The target was a TetR family transcriptional regulator from Actinomycetes.

Target sequence: MARIAEPRPAAEPSSAVQQQRRAAILQATAALAAQKPADQVQMNEVARAAGVALGTLYRYFPSKTHLFVGLMADRVDRMQDGIRRRKVPAGTAADRAFDVLSRATRPMLRQPHLTAAMLNSLNTADATAVVEVGHIDRQVRSMLLTICGVDDPGPQDVSLMRLVQHTWHGILQSSLNGRISADETEDEIQLACRLILAPLSDVPG

Starting minibinder sequence: MNIYIKFILLFTIESFTPEEREEFYEMLAEEYGEDFAELVEAMANGDFDGDLSEEEDDEIERKLDRAADKFIERKRQ

Predicted structure:
């Protein structure tokens, strides 16, 4: 005897309902991952906390890696809105980059499990399979270019921002692993910005 | 609102459970007054679209930064 699937509903929910569902998944993920290491966060636990069926969760986020990368992408996108409305800090490009990155670092390190989950997932994700990786990289780079006052970036400018981002991620990982203190973390970010962005030191603020 | 206020909202406060978030707003009201707690809640919910002076931004940032540290320390106990 063949099984017959139940008929589907007549219509799918609107785009607004899909966005609310996605936001609920990301909020539940953030709360769970803040409390415990990512390897202890289960997809069914996320689905339950978000009020969605497990199958629905997998439709939005095919894996835990997609989930944590998606969460970071959401945070980066929502941050960009505020930057576009604000003047950049005063000082050299290095001073401005340090100011922004050190101020991002403190809130992120208050949630060490969550931050580790997002950074580890970015580190291990195949960028061709998890398209949000490239999006995050471009958004962070765009933010750094804006902060540093680079309006028409050339290839070298883009490379310098990529190096700042890579170095910052390594410093964050060292801090999260307990290899360096909070003071050492801040000092290393400052040194990295000074050394990498020295070619931009003459850009007026 | 400055980008640092955004960092605190998005990377610290947004990962609080709904219960923790209400406790945090109560702590803000106790420490800094109801008007400040309502302002922060509006910011967190995306309901704030005002312009702030550089001095106002800095003061909000300092208060939020201190409050976030205090709240997390309280929860560890």
């Amino acid at each position: 005897m063949a099984r017959i699937a139940e008929p589907r509903p007549a219509a799918e929910p609107s785009s607004a309902v899909q966005q609310q569902r996605r936001a609920a998944i990301l909020q539940a993920t953030a709360a769970l991952a803040a409390q415990k290491p990512a390897d202890q966060v289960q997809m069914n636990e996320v689905a339950r906390a978000a009020g969605v069926a497990l199958g629905t969760l997998y439709r939005y986020f095919p894996s835990k890696t997609h989930l944590f990368v998606g969460l970071m992408a959401d945070r980066v996108d929502r941050m960009q809105d505020g930057i576009r409305r604000r003047k950049v800090p005063a000082g050299t490009a290095a001073d401005r980059a340090f100011d922004v990155l050190s101020r991002a670092t403190r809130p992120m390190l208050r949630q060490p499990h969550l931050t580790a989950a997002m950074l580890n997932s970015l580190n291990t994700a195949d960028a061709t399979a998890v398209v949000e990786v490239g999006h995050i990289d471009r958004q962070v780079r765009s933010m750094l270019l804006t902060i540093c006052g680079v309006d028409d970036p050339g290839p070298q400018d883009v490379s310098l921002m990529r190096l700042v981002q890579h170095t910052w991620h390594g410093i964050l990982q060292s801090s999260l692993n307990g290899r360096i203190s909070a003071d050492e973390t801040e000092d290393e970010i400052q040194l990295a910005c000074r050394l990498i962005l020295a070619p931009l030191s003459d850009v007026p603020g | 609102m400055n980008i640092y206020i955004k960092f605190i909202l998005l990377f610290t406060i947004e990962s609080f459970t709904p219960e923790e978030r209400e406790e945090f707003y109560e702590m803000l009201a106790e420490e800094y007054g109801e008007d400040f707690a309502e302002l922060v809640e509006a910011m967190a919910n995306g309901d704030f679209d005002g312009d702030l002076s550089e001095e106002e931004d800095d003061e909000i940032e300092r208060k939020l930064d201190r409050a976030a540290d205090k709240f997390i320390e309280r929860k560890r106990q």

All structures and binding outcomes described here were computed, not measured in experiments.

The first variant, E14G, removed the side chain of Glu14 in the binder's first helix, which formed salt bridges with the target's Arg75 and Arg78. It scored level with the starting design and was not kept. Gly14 made only a backbone hydrogen bond to Arg75, which suggested that the charge pairing at this position added little on balance.

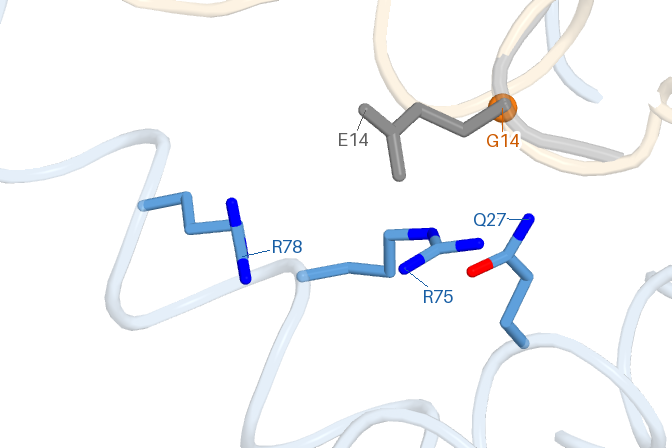
E14G is shown with the old residue in gray, the new one in orange, and the target's Gln27, Arg75 and Arg78 in blue. Only one of the repeated predictions is pictured each time, with dashes for its possible hydrogen bonds; the text counts only contacts that most of the models share.

In the same helix, I3L replaced an isoleucine that lay against the target's Met79 and Ile83. Predicted binding was essentially unchanged, and Ile3 stayed. The leucine rested on target Val100 instead, apparently trading one hydrophobic contact for another of similar worth.

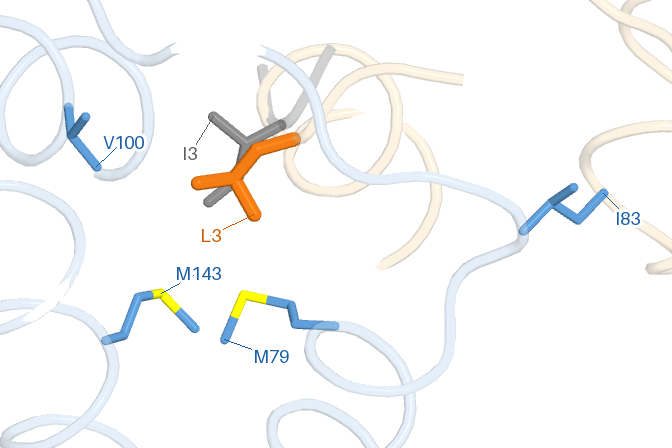
I3L is shown among target residues Met79, Ile83, Val100 and Met143.

Ile72, in the binder's fourth helix, leaned on the target's Arg110, and I72W put a tryptophan there. This swap was predicted to weaken binding. Trp72 reached target Gln111 as well as Arg110, but binder Thr12 lost its hydrogen bond to the backbone of target Pro107, and binder Ile3 came away from Met79 and Ile83. The bulky ring may have disturbed how the first helix sat.

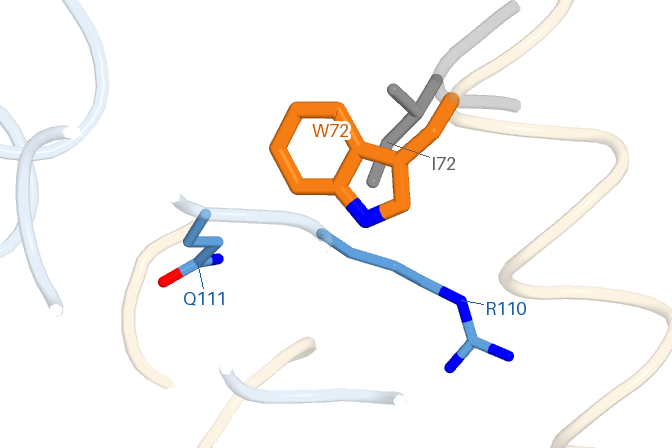
I72W is shown beside the target's Arg110 and Gln111.

Y4F took the hydroxyl off Tyr4, a first-helix residue that rested on the target's Arg103. The variant scored about the same as the best design so far and was set aside. Phe4 touched Arg86, Asp99, Val100 and Arg103 on the target. The hydroxyl seemed dispensable, and the wider spread of contacts brought no evident benefit.

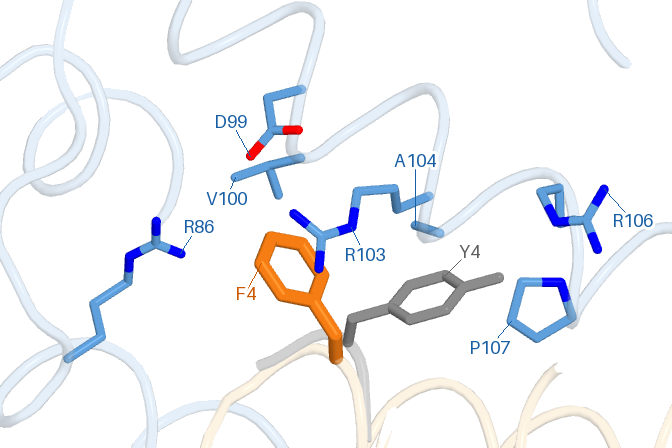
Y4F is shown with nearby target residues, including Arg86, Asp99, Val100 and Arg103.

On the fourth helix, Asp69 formed salt bridges with the target's Arg106 and Arg110. Exchanging it for tyrosine, D69Y, was expected to hurt. Tyr69 merely lay against Arg110. Binder Phe11 lost contact with target Met72, and Thr12 lost its hydrogen bond to Pro107 and its contact with Arg110. Thr12 now rested on Pro107, and binder Arg76 hydrogen-bonded to the Arg110 backbone, but these gains apparently could not offset the missing charge and the losses that came with it.

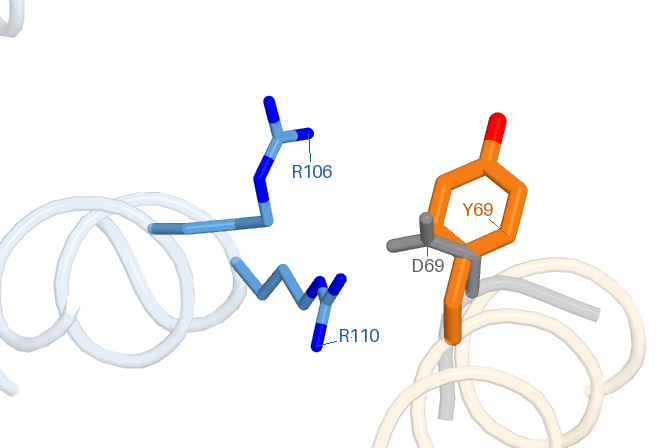
D69Y is shown next to the target's Arg106 and Arg110.

D69W replaced the same salt-bridging aspartate with tryptophan, and it scored below the best design so far. Trp69 touched target Arg110, while the binder's Phe11 and Thr12 suffered the same losses as with tyrosine. Aromatic rings can stack on arginine, but here that seemed a poor substitute for a carboxylate facing positive charges.

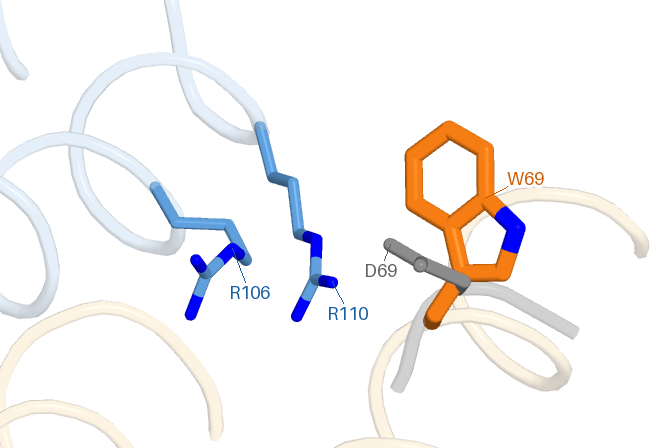
D69W is shown with target residues Arg106 and Arg110.

Phe11, in the first helix, nestled among the target's Met72, Arg75, Pro107, Met108 and Met118. With F11Q, binding was predicted to weaken. Gln11 stayed against Pro107 and Met108 and hydrogen-bonded to Arg75, but no longer reached Met72 or Met118. Binder Leu10 stopped packing against Arg75, and binder Ser15 left target Ala30 and Gln111 for a hydrogen bond to Arg75. A polar amide probably filled this methionine-rich pocket less well than a phenyl ring.

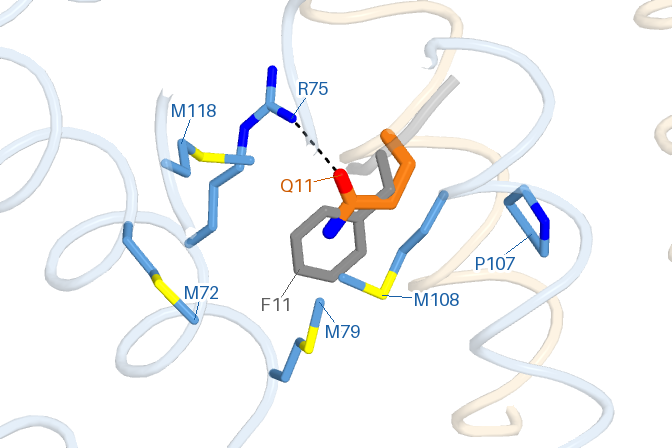
F11Q is shown amid the target's Met72, Arg75, Met79, Pro107, Met108 and Met118.

F16I altered a loop residue just past the first helix, where Phe16 only grazed the target's Gln111. The swap was expected to hurt. Ile16 brushed target Ala31, binder Ile3 gained contact with target Gly82, and the Phe11 backbone hydrogen-bonded to Gln111. However, Phe11 slipped off Met72 and Arg75, and Thr12 lost its bond to Pro107. Phe16 may have mattered by holding the neighboring helix in position.

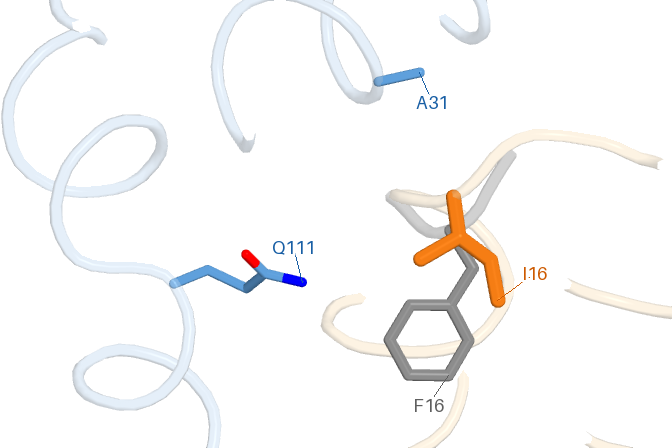
F16I is shown near the target's Ala31 and Gln111.

D69Q put a neutral amide in place of the aspartate that paired with target Arg106 and Arg110. This variant scored below the best design so far. Gln69 lay against Arg110 without a salt bridge, and the binder's Phe11 and Thr12 lost the same contacts as with the aromatic swaps. Since a smaller, polar replacement also fell short, the missing negative charge was a likelier common cause than bulk.

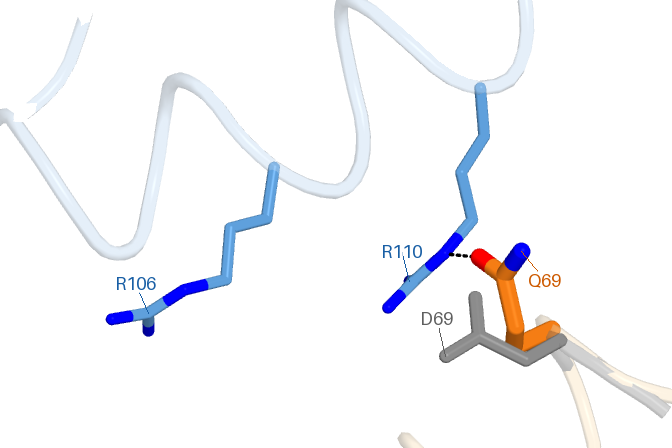
D69Q is shown alongside the target's Arg106 and Arg110.

With F16M, a flexible methionine replaced the loop phenylalanine that skimmed target Gln111. The prediction was for weaker binding. Met16 made a backbone hydrogen bond to target Gln27, but binder Thr12 lost its bond to Pro107 and its contact with Arg110, and Ser15 lost its bond to Gln111. Like isoleucine, methionine unsettled Thr12, consistent with a supporting role for the aromatic ring.

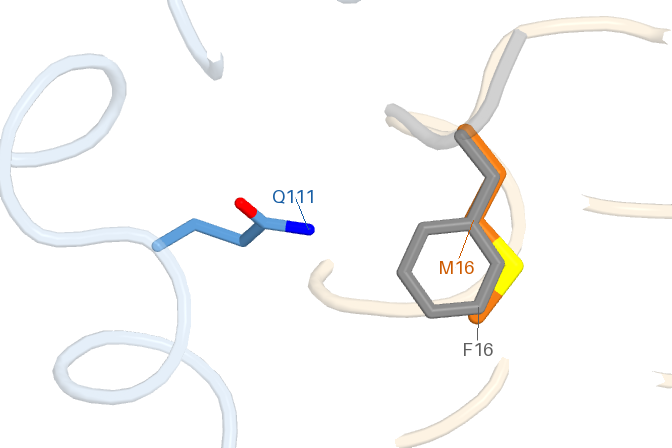
F16M is shown with the target's Gln111.

E14W placed a large ring where Glu14 had paired with target Arg75 and Arg78. It was expected neither to help nor to hurt, so the glutamate remained. Trp14 lay on Arg78 and made backbone hydrogen bonds to target Gln27 and Arg75. Binder Phe11 exchanged Met72 and Arg75 for the target's Gln111 and Leu114, and Leu10 lost its backbone bond to Arg75. With glycine and tryptophan both tolerated, this position appeared undemanding.

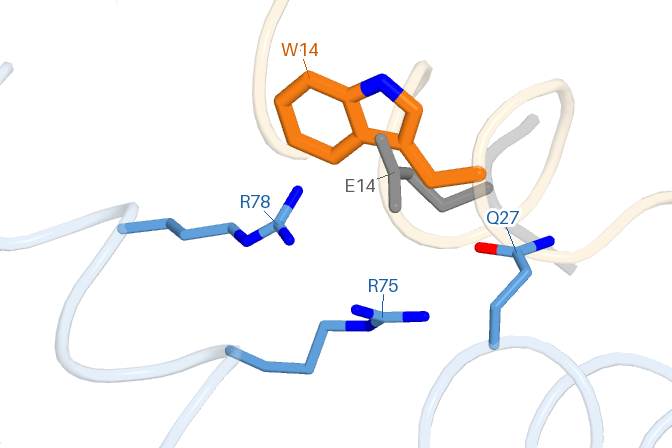
E14W is shown beside target residues Gln27, Arg75 and Arg78.

I3A trimmed the isoleucine lying on target Met79 and Ile83 down to a methyl side chain. The variant scored below the best design so far. Ala3 scarcely reached either residue, and binder Asp69 lost its salt bridge to Arg106. Given that leucine had been tolerated, the site probably needed a hydrophobic side chain long enough to meet the target.

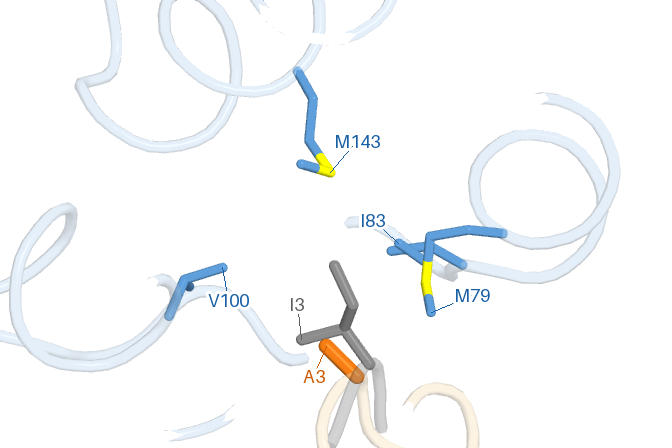
I3A is shown with the target's Met79, Ile83, Val100 and Met143.

Y4W enlarged the aromatic ring that rested on target Arg103, and was predicted to weaken binding. Trp4 touched target Val100 as well as Arg103, while binder Ser15 lost its hydrogen bond to Gln111. The local contacts did not explain the result, though the indole may have been too large for a site that accepted tyrosine and phenylalanine.

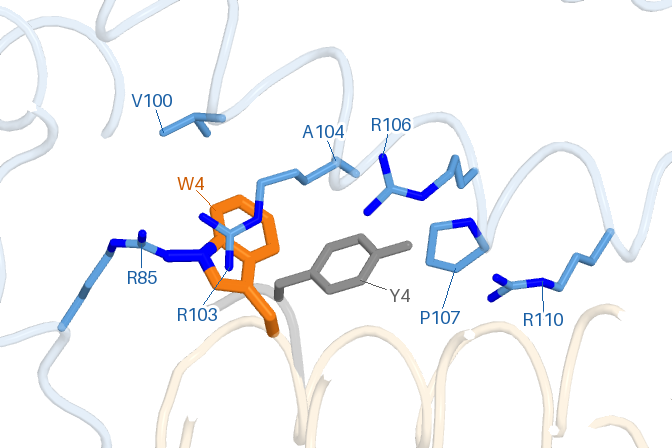
Y4W is shown with surrounding target residues, including Val100, Arg103 and Ala104.

M1P changed the binder's N-terminal methionine, which had no lasting contact with the target. The swap was predicted to strengthen binding, and this variant became the best design so far. Pro1 only brushed the target's Gly82 and Arg85. Nearby, however, binder Ile3 left Met79, settled against Gly82 and formed a backbone-to-backbone hydrogen bond with it. Proline's rigid ring may have ordered the start of the chain in a way that favored this approach.

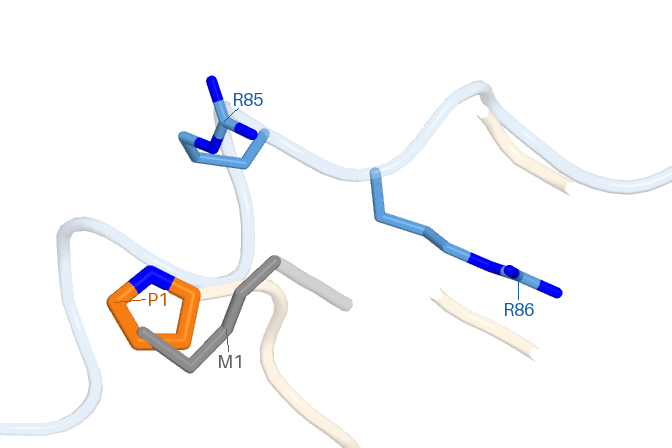
M1P is shown near the target's Arg85 and Arg86.

S15A was made on the design carrying Pro1. There, Ser15 at the end of the first helix touched target Ala30 and hydrogen-bonded to target Gln111. The variant scored above its parent and took over as the best design so far. Ala15 simply rested against Gln111, so the contacts alone did not account for the gain. Alanine's greater preference for helices, or the lower cost of removing water from it, may have outweighed the lost bond.

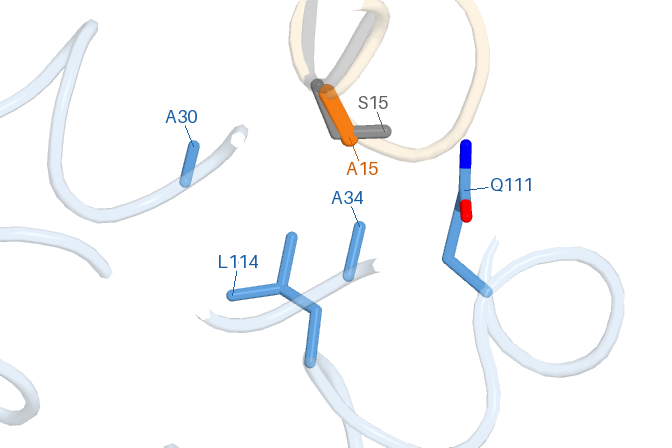
S15A is shown among the target's Ala30, Ala34, Gln111 and Leu114.

On the M1P/S15A design, T12V replaced the hydroxyl of Thr12 with a methyl group. That threonine had hydrogen-bonded to the backbone of target Pro107, touched Arg110 and bonded through its own backbone to Gln111. The variant scored about level with its parent and was not adopted. Val12 kept the Gln111 bond and lay against Pro107 but left Arg110, which also lost its contact with binder Ala68 and its backbone hydrogen bond with binder Asp65. Nonpolar packing by a similarly shaped side chain seemed able to stand in for the hydroxyl.

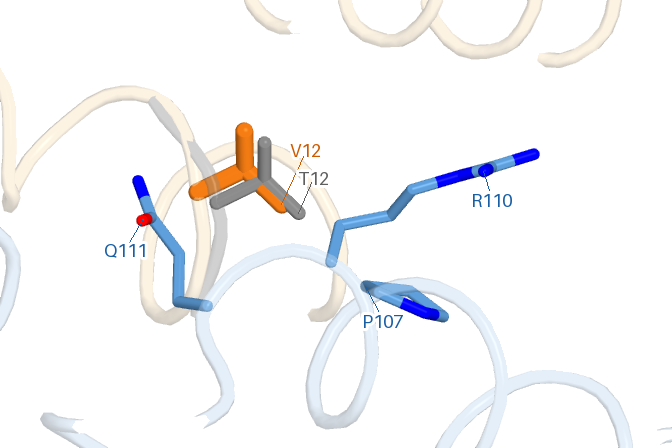
T12V is shown with target residues Pro107, Arg110 and Gln111.

The best design overall was M1P/S15A, which scored far above the starting design and had a confidently predicted interface.

Final sequence: PNIYIKFILLFTIEAFTPEEREEFYEMLAEEYGEDFAELVEAMANGDFDGDLSEEEDDEIERKLDRAADKFIERKRQ

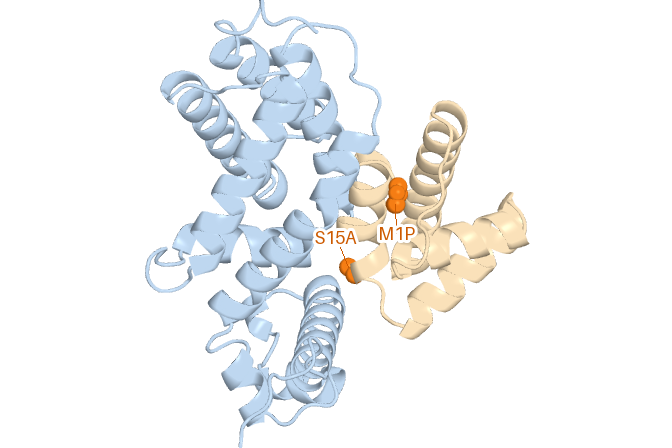
The whole final complex is shown with the target in pale blue, the binder in pale orange, and the side chains changed by M1P/S15A as orange spheres.

Taken together, the predictions favored a binder that laid a hydrophobic helix face on the target and met the surrounding arginines with acidic residues. In the first helix, Phe11 filled the pocket formed by target Met72, Met79, Pro107, Met108 and Met118. The binder's Phe7 and Leu10 packed alongside it, although neither was varied. Position 3 suited isoleucine or leucine, and position 4 tyrosine or phenylalanine. At the ends of this helix, proline was preferred at position 1 and alanine at position 15, with phenylalanine retained at 16. Position 12 accepted threonine or valine, and position 14 tolerated very different side chains.

In the fourth helix, the predictions favored a negative charge at position 69, facing target Arg106 and Arg110. Binder Asp65 paired with the same arginines, and the binder's Glu61, Glu54 and loop residue Asp49 paired with target Arg103, Lys87 and Arg85, respectively, though these pairings went untested. The changes predicted to weaken binding, and so best avoided, were neutralizing Asp69, putting polar glutamine in place of Phe11, shrinking Ile3 to alanine, replacing the ring of Phe16, and introducing tryptophan at position 4 or 72.